Biochemist: The target is a bacterial alpha/beta fold hydrolase, with this sequence: MKEKVVVDKAISLYTESFGDPAHEPIILIMGAMSSAVWWPDEFCSQLAKMGRYVIRYDHRDTGKSTSYEPGQAPYSVEELADDVVRVIDGYGLEAALLQS

The starting antibody Fv, numbered sequentially along each chain, is: VH: EVQLVQSGRGLVRPGGSLRLSCAASGFLLITQSMSWVRQGPGMGLEWVSTINRKGDKTYYVDSVKGRFTISRDNSKDTLFLHMTSLRAEDTAVYYCAKLMVTPAGEKFFTSWGQGTLVTVSS VL: DIVMTQSPSTLSASVGDRVTITCRASQSISDYLAWYQQKPGKAPKLLMYKASTLYTGVPSRFSGSGSGTEFTLTISSLQTDDFATYYCQKSDGNPLTFGPGTKVEIK

Modelled complex:
Amino acid sequence: MKEKVVVDKAISLYTESFGDPAHEPIILIMGAMSSAVWWPDEFCSQLAKMGRYVIRYDHRDTGKSTSYEPGQAPYSVEELADDVVRVIDGYGLEAALLQS
Amino acid sequence: EVQLVQSGRGLVRPGGSLRLSCAASGFLLITQSMSWVRQGPGMGLEWVSTINRKGDKTYYVDSVKGRFTISRDNSKDTLFLHMTSLRAEDTAVYYCAKLMVTPAGEKFFTSWGQGTLVTVSS
Amino acid sequence: DIVMTQSPSTLSASVGDRVTITCRASQSISDYLAWYQQKPGKAPKLLMYKASTLYTGVPSRFSGSGSGTEFTLTISSLQTDDFATYYCQKSDGNPLTFGPGTKVEIK
């Protein structure tokens, strides 16, 4: 497991990667409403063993990513979807599978 | 689910033009490099063109350079192939396909549209 | 340009047979090779990449081997669903050249 913070202006997205960077990239997207849908380390490691380059990231207002005061979040649902593009760009990827 | 839905068949005379479209659903097009691959009647598969995620890099097989233009509209999740100066040998089923590009530079096709028959005939 | 060839061009086999298809590149492409299955009237379907890495959902009776200039696709026990044409594809960079195909017919 390798850590990387992707920064785009005022947005910091904490990411973790598993497996060989030469493999097919897959980005795991956590459910915004529940920590119970987090992608555990064992799942990420198993998926990496199956020949994937696995990247998971913390949504804004979660974990180690940019957080805001209650009621002050400057993003919409559409802007959260743009965060996956920020992760792809921060890793320099030309393609990635998405899993939510 | 991931789907690529292509425009309907085209019949064109030699020297004519046609624009193919391919609409993506179940994924954001901007996350993928995309390609067109064609298959002539009774023939094998031939890669035609590739476009990167943002659309600023394009690649073509030599036989179509200067005649075909690949483009994308990421806001509408749609891929295009604009074909001009069409010839009889361009007659084929044209597939749009998702192109996986690994960080090591390996390139392969993970999902395909249903295909669009293009017939170039007098 | 790197030329891709396949052999045989047509193969007849019975259900349960072990089937092997060969793909050759005119120059080394390392292990950057993908295999596809195509049934009549359908788009191709990815079977494997990097010569031997099985794509998600592909049955384990399919396997691949090789590197450099010679590659094989093996079906360990042919099923009725495996009647199709199989294509290899050079995956190391442009052009993304396909082999001419191998048609597997049920005897």

Structural biologist: None of these binders has been made or assayed, so every structure and binding effect is a prediction.

Biochemist: What happens to binding if we go with VH Glu106Tyr?

Structural biologist: It is predicted to improve greatly. In CDR-H3, the glutamate has no stable contact, whereas tyrosine rests against the target's Ala22. VH Ala104 also gains a backbone hydrogen bond to the target's Pro21, and VL Tyr49 trades its bond to the target's Gly51 for packing against His23. The ring probably helps seat this target loop. This becomes the running best.

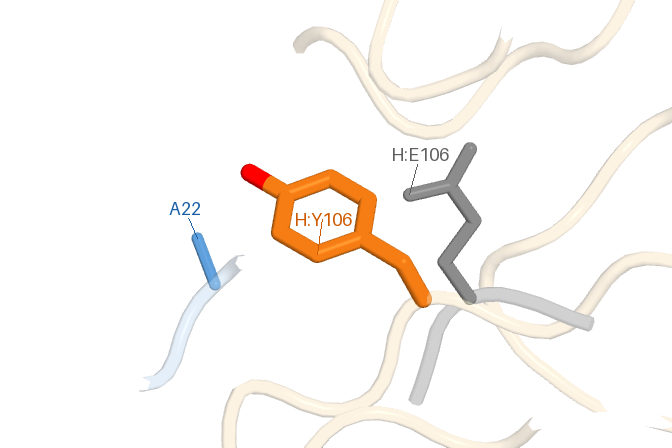
VH Glu106Tyr beside the target's Ala22, with the old side chain gray, the new one orange and target residues blue. These views use one predicted model apiece and draw its polar contacts as dashes; the text counts only contacts that most of the models share.

Biochemist: Judge the VH Pro103Trp variant: does binding drop?

Structural biologist: Yes, sharply in the prediction. This CDR-H3 proline nestles among the target's Pro21, Pro25, Tyr53 and Leu93. With tryptophan, no reliable complex emerges, plausibly because the ring is too big for that space. Proline stays.

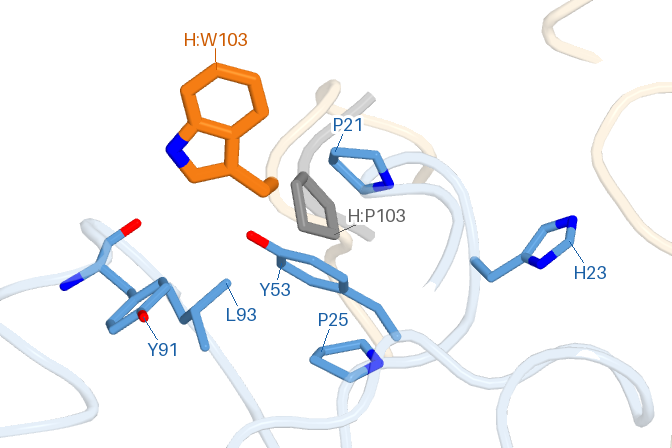
VH Pro103Trp with the target's Pro21, Pro25, Tyr53 and Leu93.

Biochemist: I'm deciding whether to order a variant with VH Lys98Arg, Met100Ser and Tyr106Arg, plus VL Tyr49Phe. Is it better or worse than the running best?

Structural biologist: Much worse, as modelled. Met100 lies against the target's Glu24, Pro25, Ala95 and Leu97, while serine offers only a hydrogen bond to Glu24. Arg106 and Phe49 lose their predecessors' hold on the target's Ala22 and His23, and either residue at VH 98 merely grazes the target. Lost packing is the likely cause, though no single replacement can be blamed. None is kept.

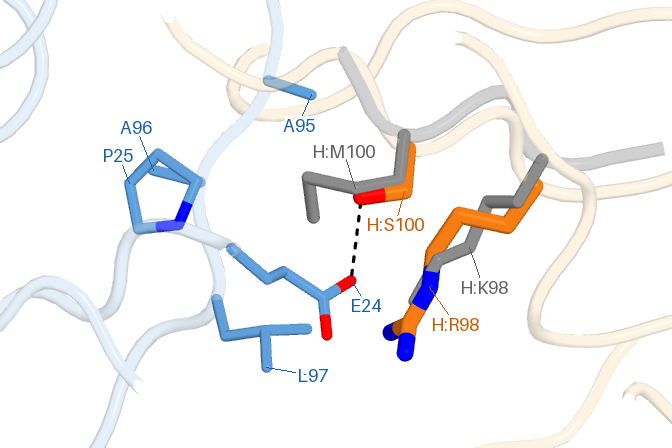
VH Met100Ser and Lys98Arg with the target's Glu24, Pro25, Ala95 and Leu97.

Biochemist: Can VH Thr31Val be regarded as beneficial?

Structural biologist: Yes, it is predicted to help. Both CDR-H1 residues touch the target's Ile88 and form a backbone hydrogen bond with its Ala96. Exchanging a hydroxyl for a methyl may suit these nonpolar surroundings, but the contacts don't explain the gain: packing on the target's Leu98 actually fades, as does that of VH Ile30 on its Val85. Valine is carried forward.

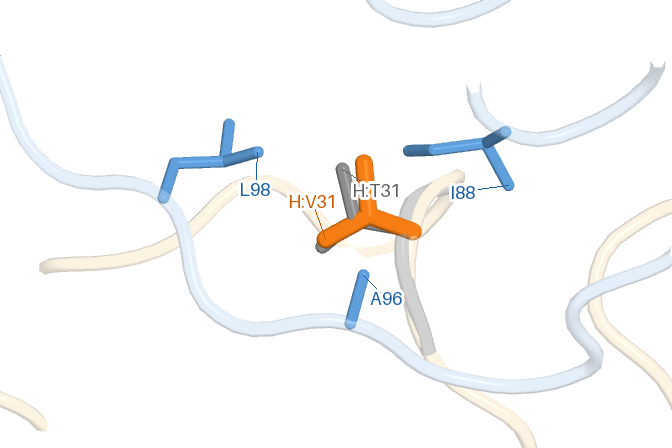
VH Thr31Val with the target's Ile88, Ala96 and Leu98.

Biochemist: Is the binder improved by VH Leu28Lys, Gln32Val, Thr102Ser and Ala104Leu together?

Structural biologist: It appears so in the model. Leu28 hardly reaches the target, whereas lysine forms a salt bridge with its Asp82. Val32 gives up glutamine's hydrogen bond to the target's Ala96 backbone and packs against Ala95. Ser102 preserves threonine's contacts, including a hydrogen bond to the target's Ala22 backbone, and Leu104 extends alanine's packing to its Pro21. The credit can't be divided, and all four join the running best.

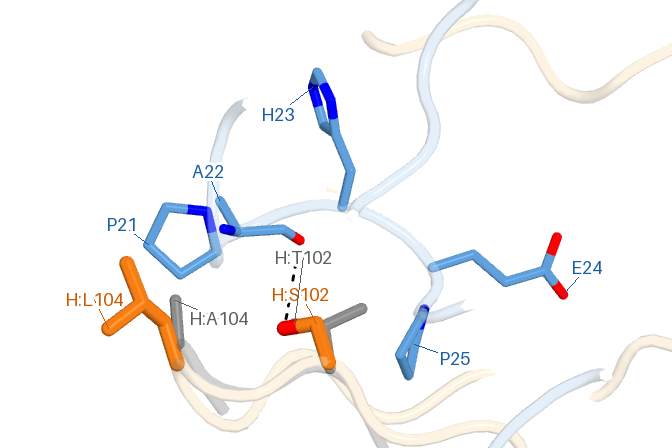
VH Thr102Ser and Ala104Leu along the target's Pro21 to Pro25.

Biochemist: Following VH Arg53Gly, how does the binder compare with the running best?

Structural biologist: It is expected to bind far worse. This CDR-H2 arginine pairs with the target's Asp89, hydrogen bonds to the Leu93 backbone and leans on Ile88 and Glu94. Glycine has no side chain for any of that, which probably explains why the complex can't be placed with confidence. Arginine stays.

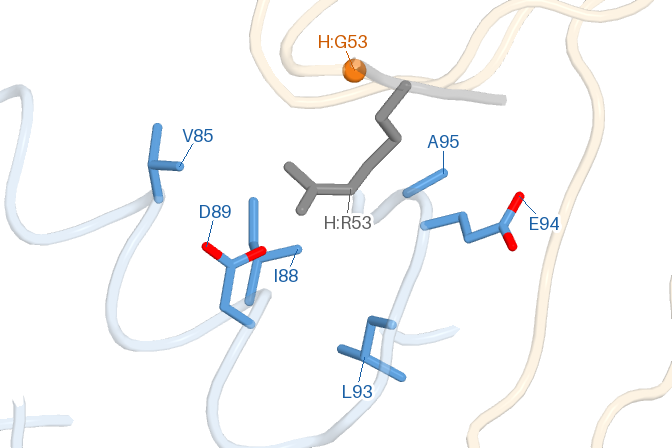
VH Arg53Gly with the target's Ile88, Asp89, Leu93 and Glu94.

Biochemist: What happens if we go with VH Ser33Lys, Arg53Ser and Thr110Asp, plus VL Tyr55Arg?

Structural biologist: Predicted binding gets much weaker, with no trustworthy pose. Ser33 hydrogen bonds to the backbone of the target's Glu94, where lysine may not fit, and serine at 53 can't reproduce arginine's salt bridge. Tyr55 bonds to and packs against the target's Glu24. Thr110 only brushes that glutamate, but aspartate there could repel it. Any of these could contribute, and the set is dropped.

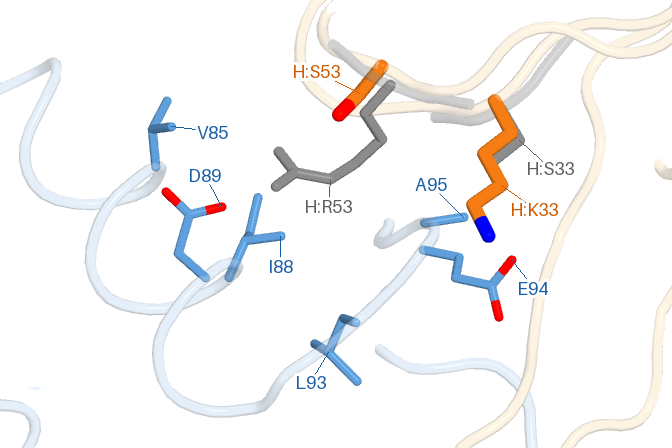
VH Arg53Ser and Ser33Lys, laid onto the earlier design's pose, with the target's Ile88, Asp89, Leu93 and Glu94.

Biochemist: Judge VL Tyr49Val: does binding drop?

Structural biologist: Yes, the computed drop is large. Although it is a framework residue, Tyr49 packs against the target's His23 and hydrogen bonds to the Glu24 backbone. Valine makes no lasting contact, presumably because it lacks both the reach and the hydroxyl. We keep tyrosine.

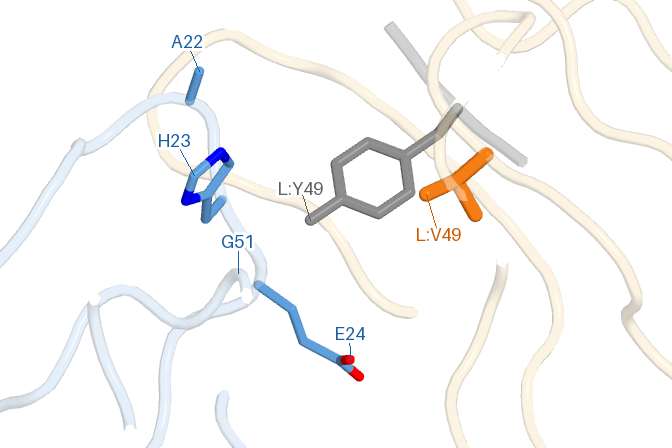
VL Tyr49Val with the target's Ala22, His23, Glu24 and Gly51.

Biochemist: If I order VL Tyr55His, should it bind better or worse than the running best?

Structural biologist: Worse, by the prediction. In CDR-L2, tyrosine both packs against the target's Glu24 and hydrogen bonds to it. Histidine is also aromatic and polar, but it only skims the glutamate, suggesting that length matters here. Tyrosine remains.

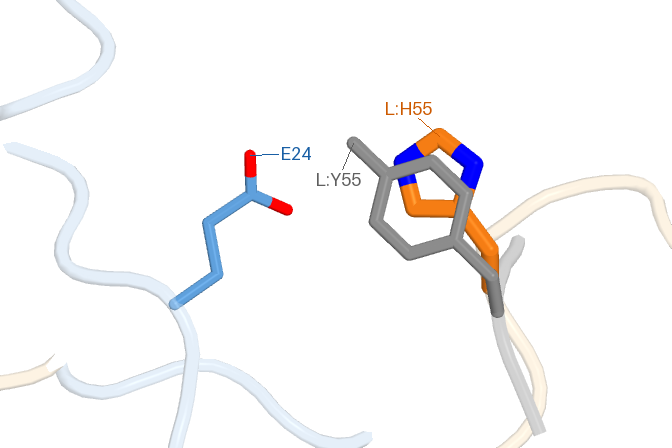
VL Tyr55His beside the target's Glu24.

Biochemist: Can VH Ile30Arg with Pro103Ala be regarded as beneficial?

Structural biologist: Yes, the pair is predicted to be beneficial. Ile30 scarcely meets the target's Val85, while arginine packs against it and forms a salt bridge with Asp82 on the same helix. Ala103 loses proline's contacts with the target's Pro25 and Leu93 but keeps Pro21 and Tyr53. Unlike proline, it has a backbone NH to donate, and it gains a backbone hydrogen bond with Pro21. Either replacement could drive the gain, and both are carried forward.

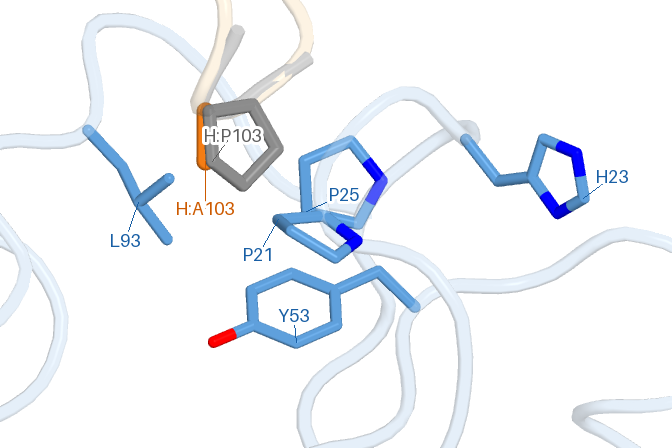
VH Pro103Ala with the target's Pro21, Pro25, Tyr53 and Leu93.

Biochemist: Is the binder improved by VH Ser33Asp with VL Thr56Asp?

Structural biologist: It appears not; modelled binding worsens greatly, and no dependable pose remains. Ser33 holds the target's Glu94 backbone, and Thr56 hydrogen bonds to its Arg52. Aspartate might seem a natural partner for that arginine, but at VH 33 it puts a negative charge near Glu94, a poor substitute for a hydroxyl donor. The two effects can't be separated, and neither replacement is kept.

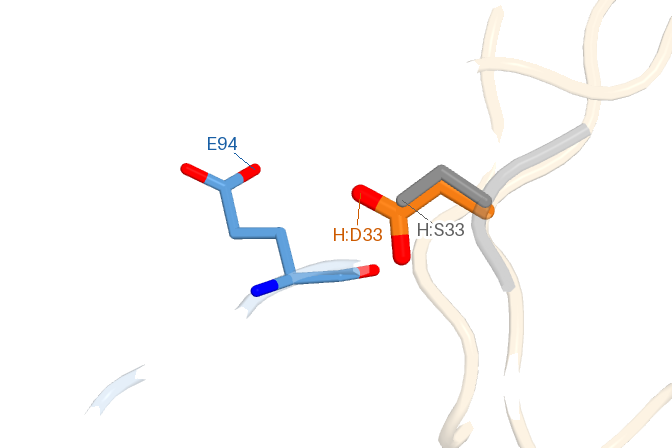
VH Ser33Asp, laid onto the earlier design's pose, beside the target's Glu94.

Biochemist: Following VL Tyr49Val, now with VH Arg30 and Ala103 in place, how does the binder compare?

Structural biologist: It is again predicted to bind far worse than the running best. Tyrosine's contacts with the target's His23 and Glu24 disappear, and VH Arg30 also slips off the target's Val85. The VH changes don't seem to make this tyrosine dispensable, so it stays.

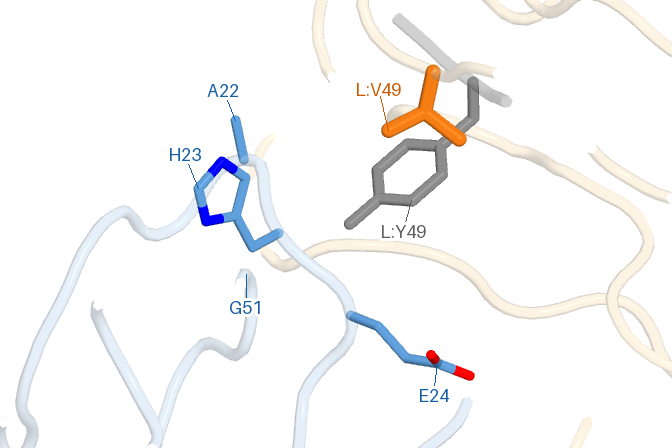
VL Tyr49Val near the target's Ala22, His23, Glu24 and Gly51.

Biochemist: What happens if we go with VH Arg30Ile and Ser102Thr, restoring both starting residues?

Structural biologist: Binding gets much weaker in the model. Isoleucine forfeits the salt bridge to the target's Asp82 and most of the contact with Val85. Threonine touches the target's Ala22 and His23 but lacks serine's hydrogen bond to the Ala22 backbone. Threonine makes that bond in earlier designs, so its fit may depend on its neighbors. Both losses could matter, and the running best is unchanged.

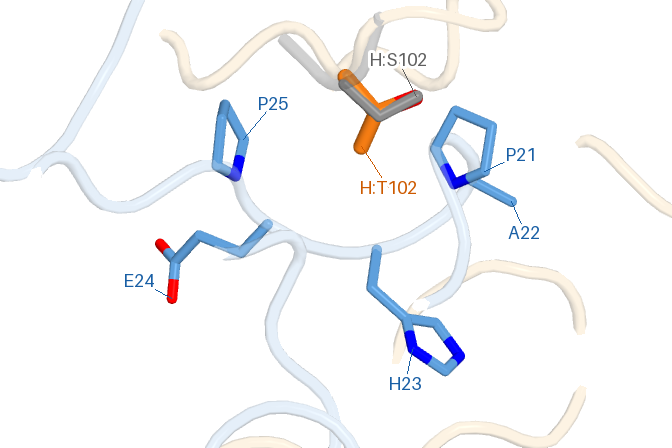
VH Ser102Thr along the target's Pro21 to Pro25.

Biochemist: Judge VH Met100Leu with Ser102Met: does binding drop?

Structural biologist: Yes, it is predicted to fall steeply, leaving no convincing complex. Met100 reaches the target's Glu24, Ala95, Ala96 and Leu97, and branched leucine may fit less easily among them. Methionine at 102 adds bulk and removes the hydroxyl that bonds to the target's Ala22. Either could be responsible, and both are discarded.

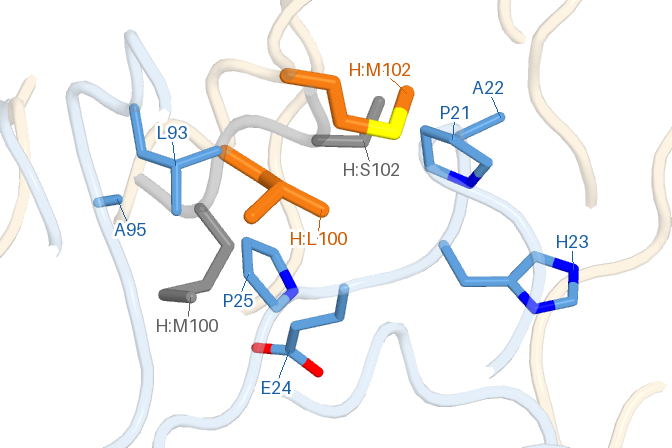
VH Met100Leu and Ser102Met with the target's Ala22, Glu24, Pro25 and Ala95.

Biochemist: Suppose I order VH Ser102Ala. Better or worse than the running best?

Structural biologist: Far worse, as computed, and without a reliable pose. Alanine is essentially serine minus the hydroxyl, so this points to the hydrogen bond with the target's Ala22 backbone as an important anchor. Serine stays.

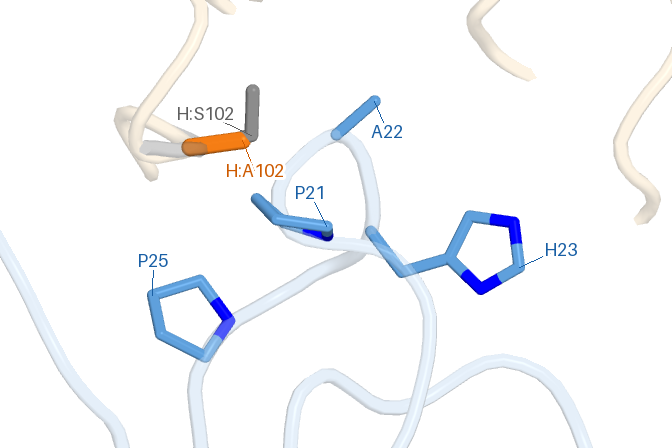
VH Ser102Ala with the target's Pro21, Ala22, His23 and Pro25.

Biochemist: Which design is best overall?

Structural biologist: The one carrying VH Leu28Lys, Ile30Arg, Thr31Val, Gln32Val, Thr102Ser, Pro103Ala, Ala104Leu and Glu106Tyr, with VL unchanged. It is predicted to bind far better than the start, through a confidently modelled interface, although Lys28 no longer shows its salt bridge.

Its sequence is: VH: EVQLVQSGRGLVRPGGSLRLSCAASGFKLRVVSMSWVRQGPGMGLEWVSTINRKGDKTYYVDSVKGRFTISRDNSKDTLFLHMTSLRAEDTAVYYCAKLMVSALGYKFFTSWGQGTLVTVSS VL: DIVMTQSPSTLSASVGDRVTITCRASQSISDYLAWYQQKPGKAPKLLMYKASTLYTGVPSRFSGSGSGTEFTLTISSLQTDDFATYYCQKSDGNPLTFGPGTKVEIK

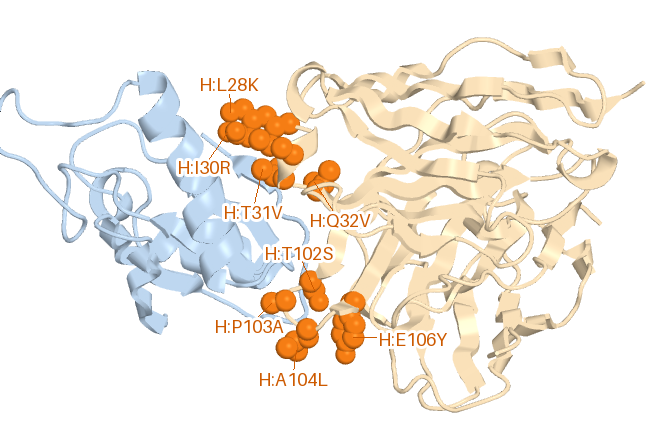
The whole final complex, with the target pale blue, the binder pale orange and side chains that differ from the start as orange spheres.

Biochemist: So what does this target want from a binder?

Structural biologist: The predictions favor positive side chains facing the target's acidic helix: VH Arg30 at Asp82, and VH Arg53 and Lys54 at Asp89. Along the target's Glu94 to Leu97, they favor backbone hydrogen bonds from VH Val31 and Ser33, with nonpolar packing from VH Val32 and Met100.

Around the target's Pro21 to Glu24, they favor a small hydroxyl-bearing residue at VH 102, a small residue at 103, leucine at 104, and tyrosines at VH 106, VL 49 and VL 55.

They argue against a bulky ring at VH 103, removing the hydroxyl at VH 102, and shortening VH Arg53 or either VL tyrosine. Charges at VH 33 and substitutes for VH Met100 also look unfavorable, though those appear only alongside other replacements.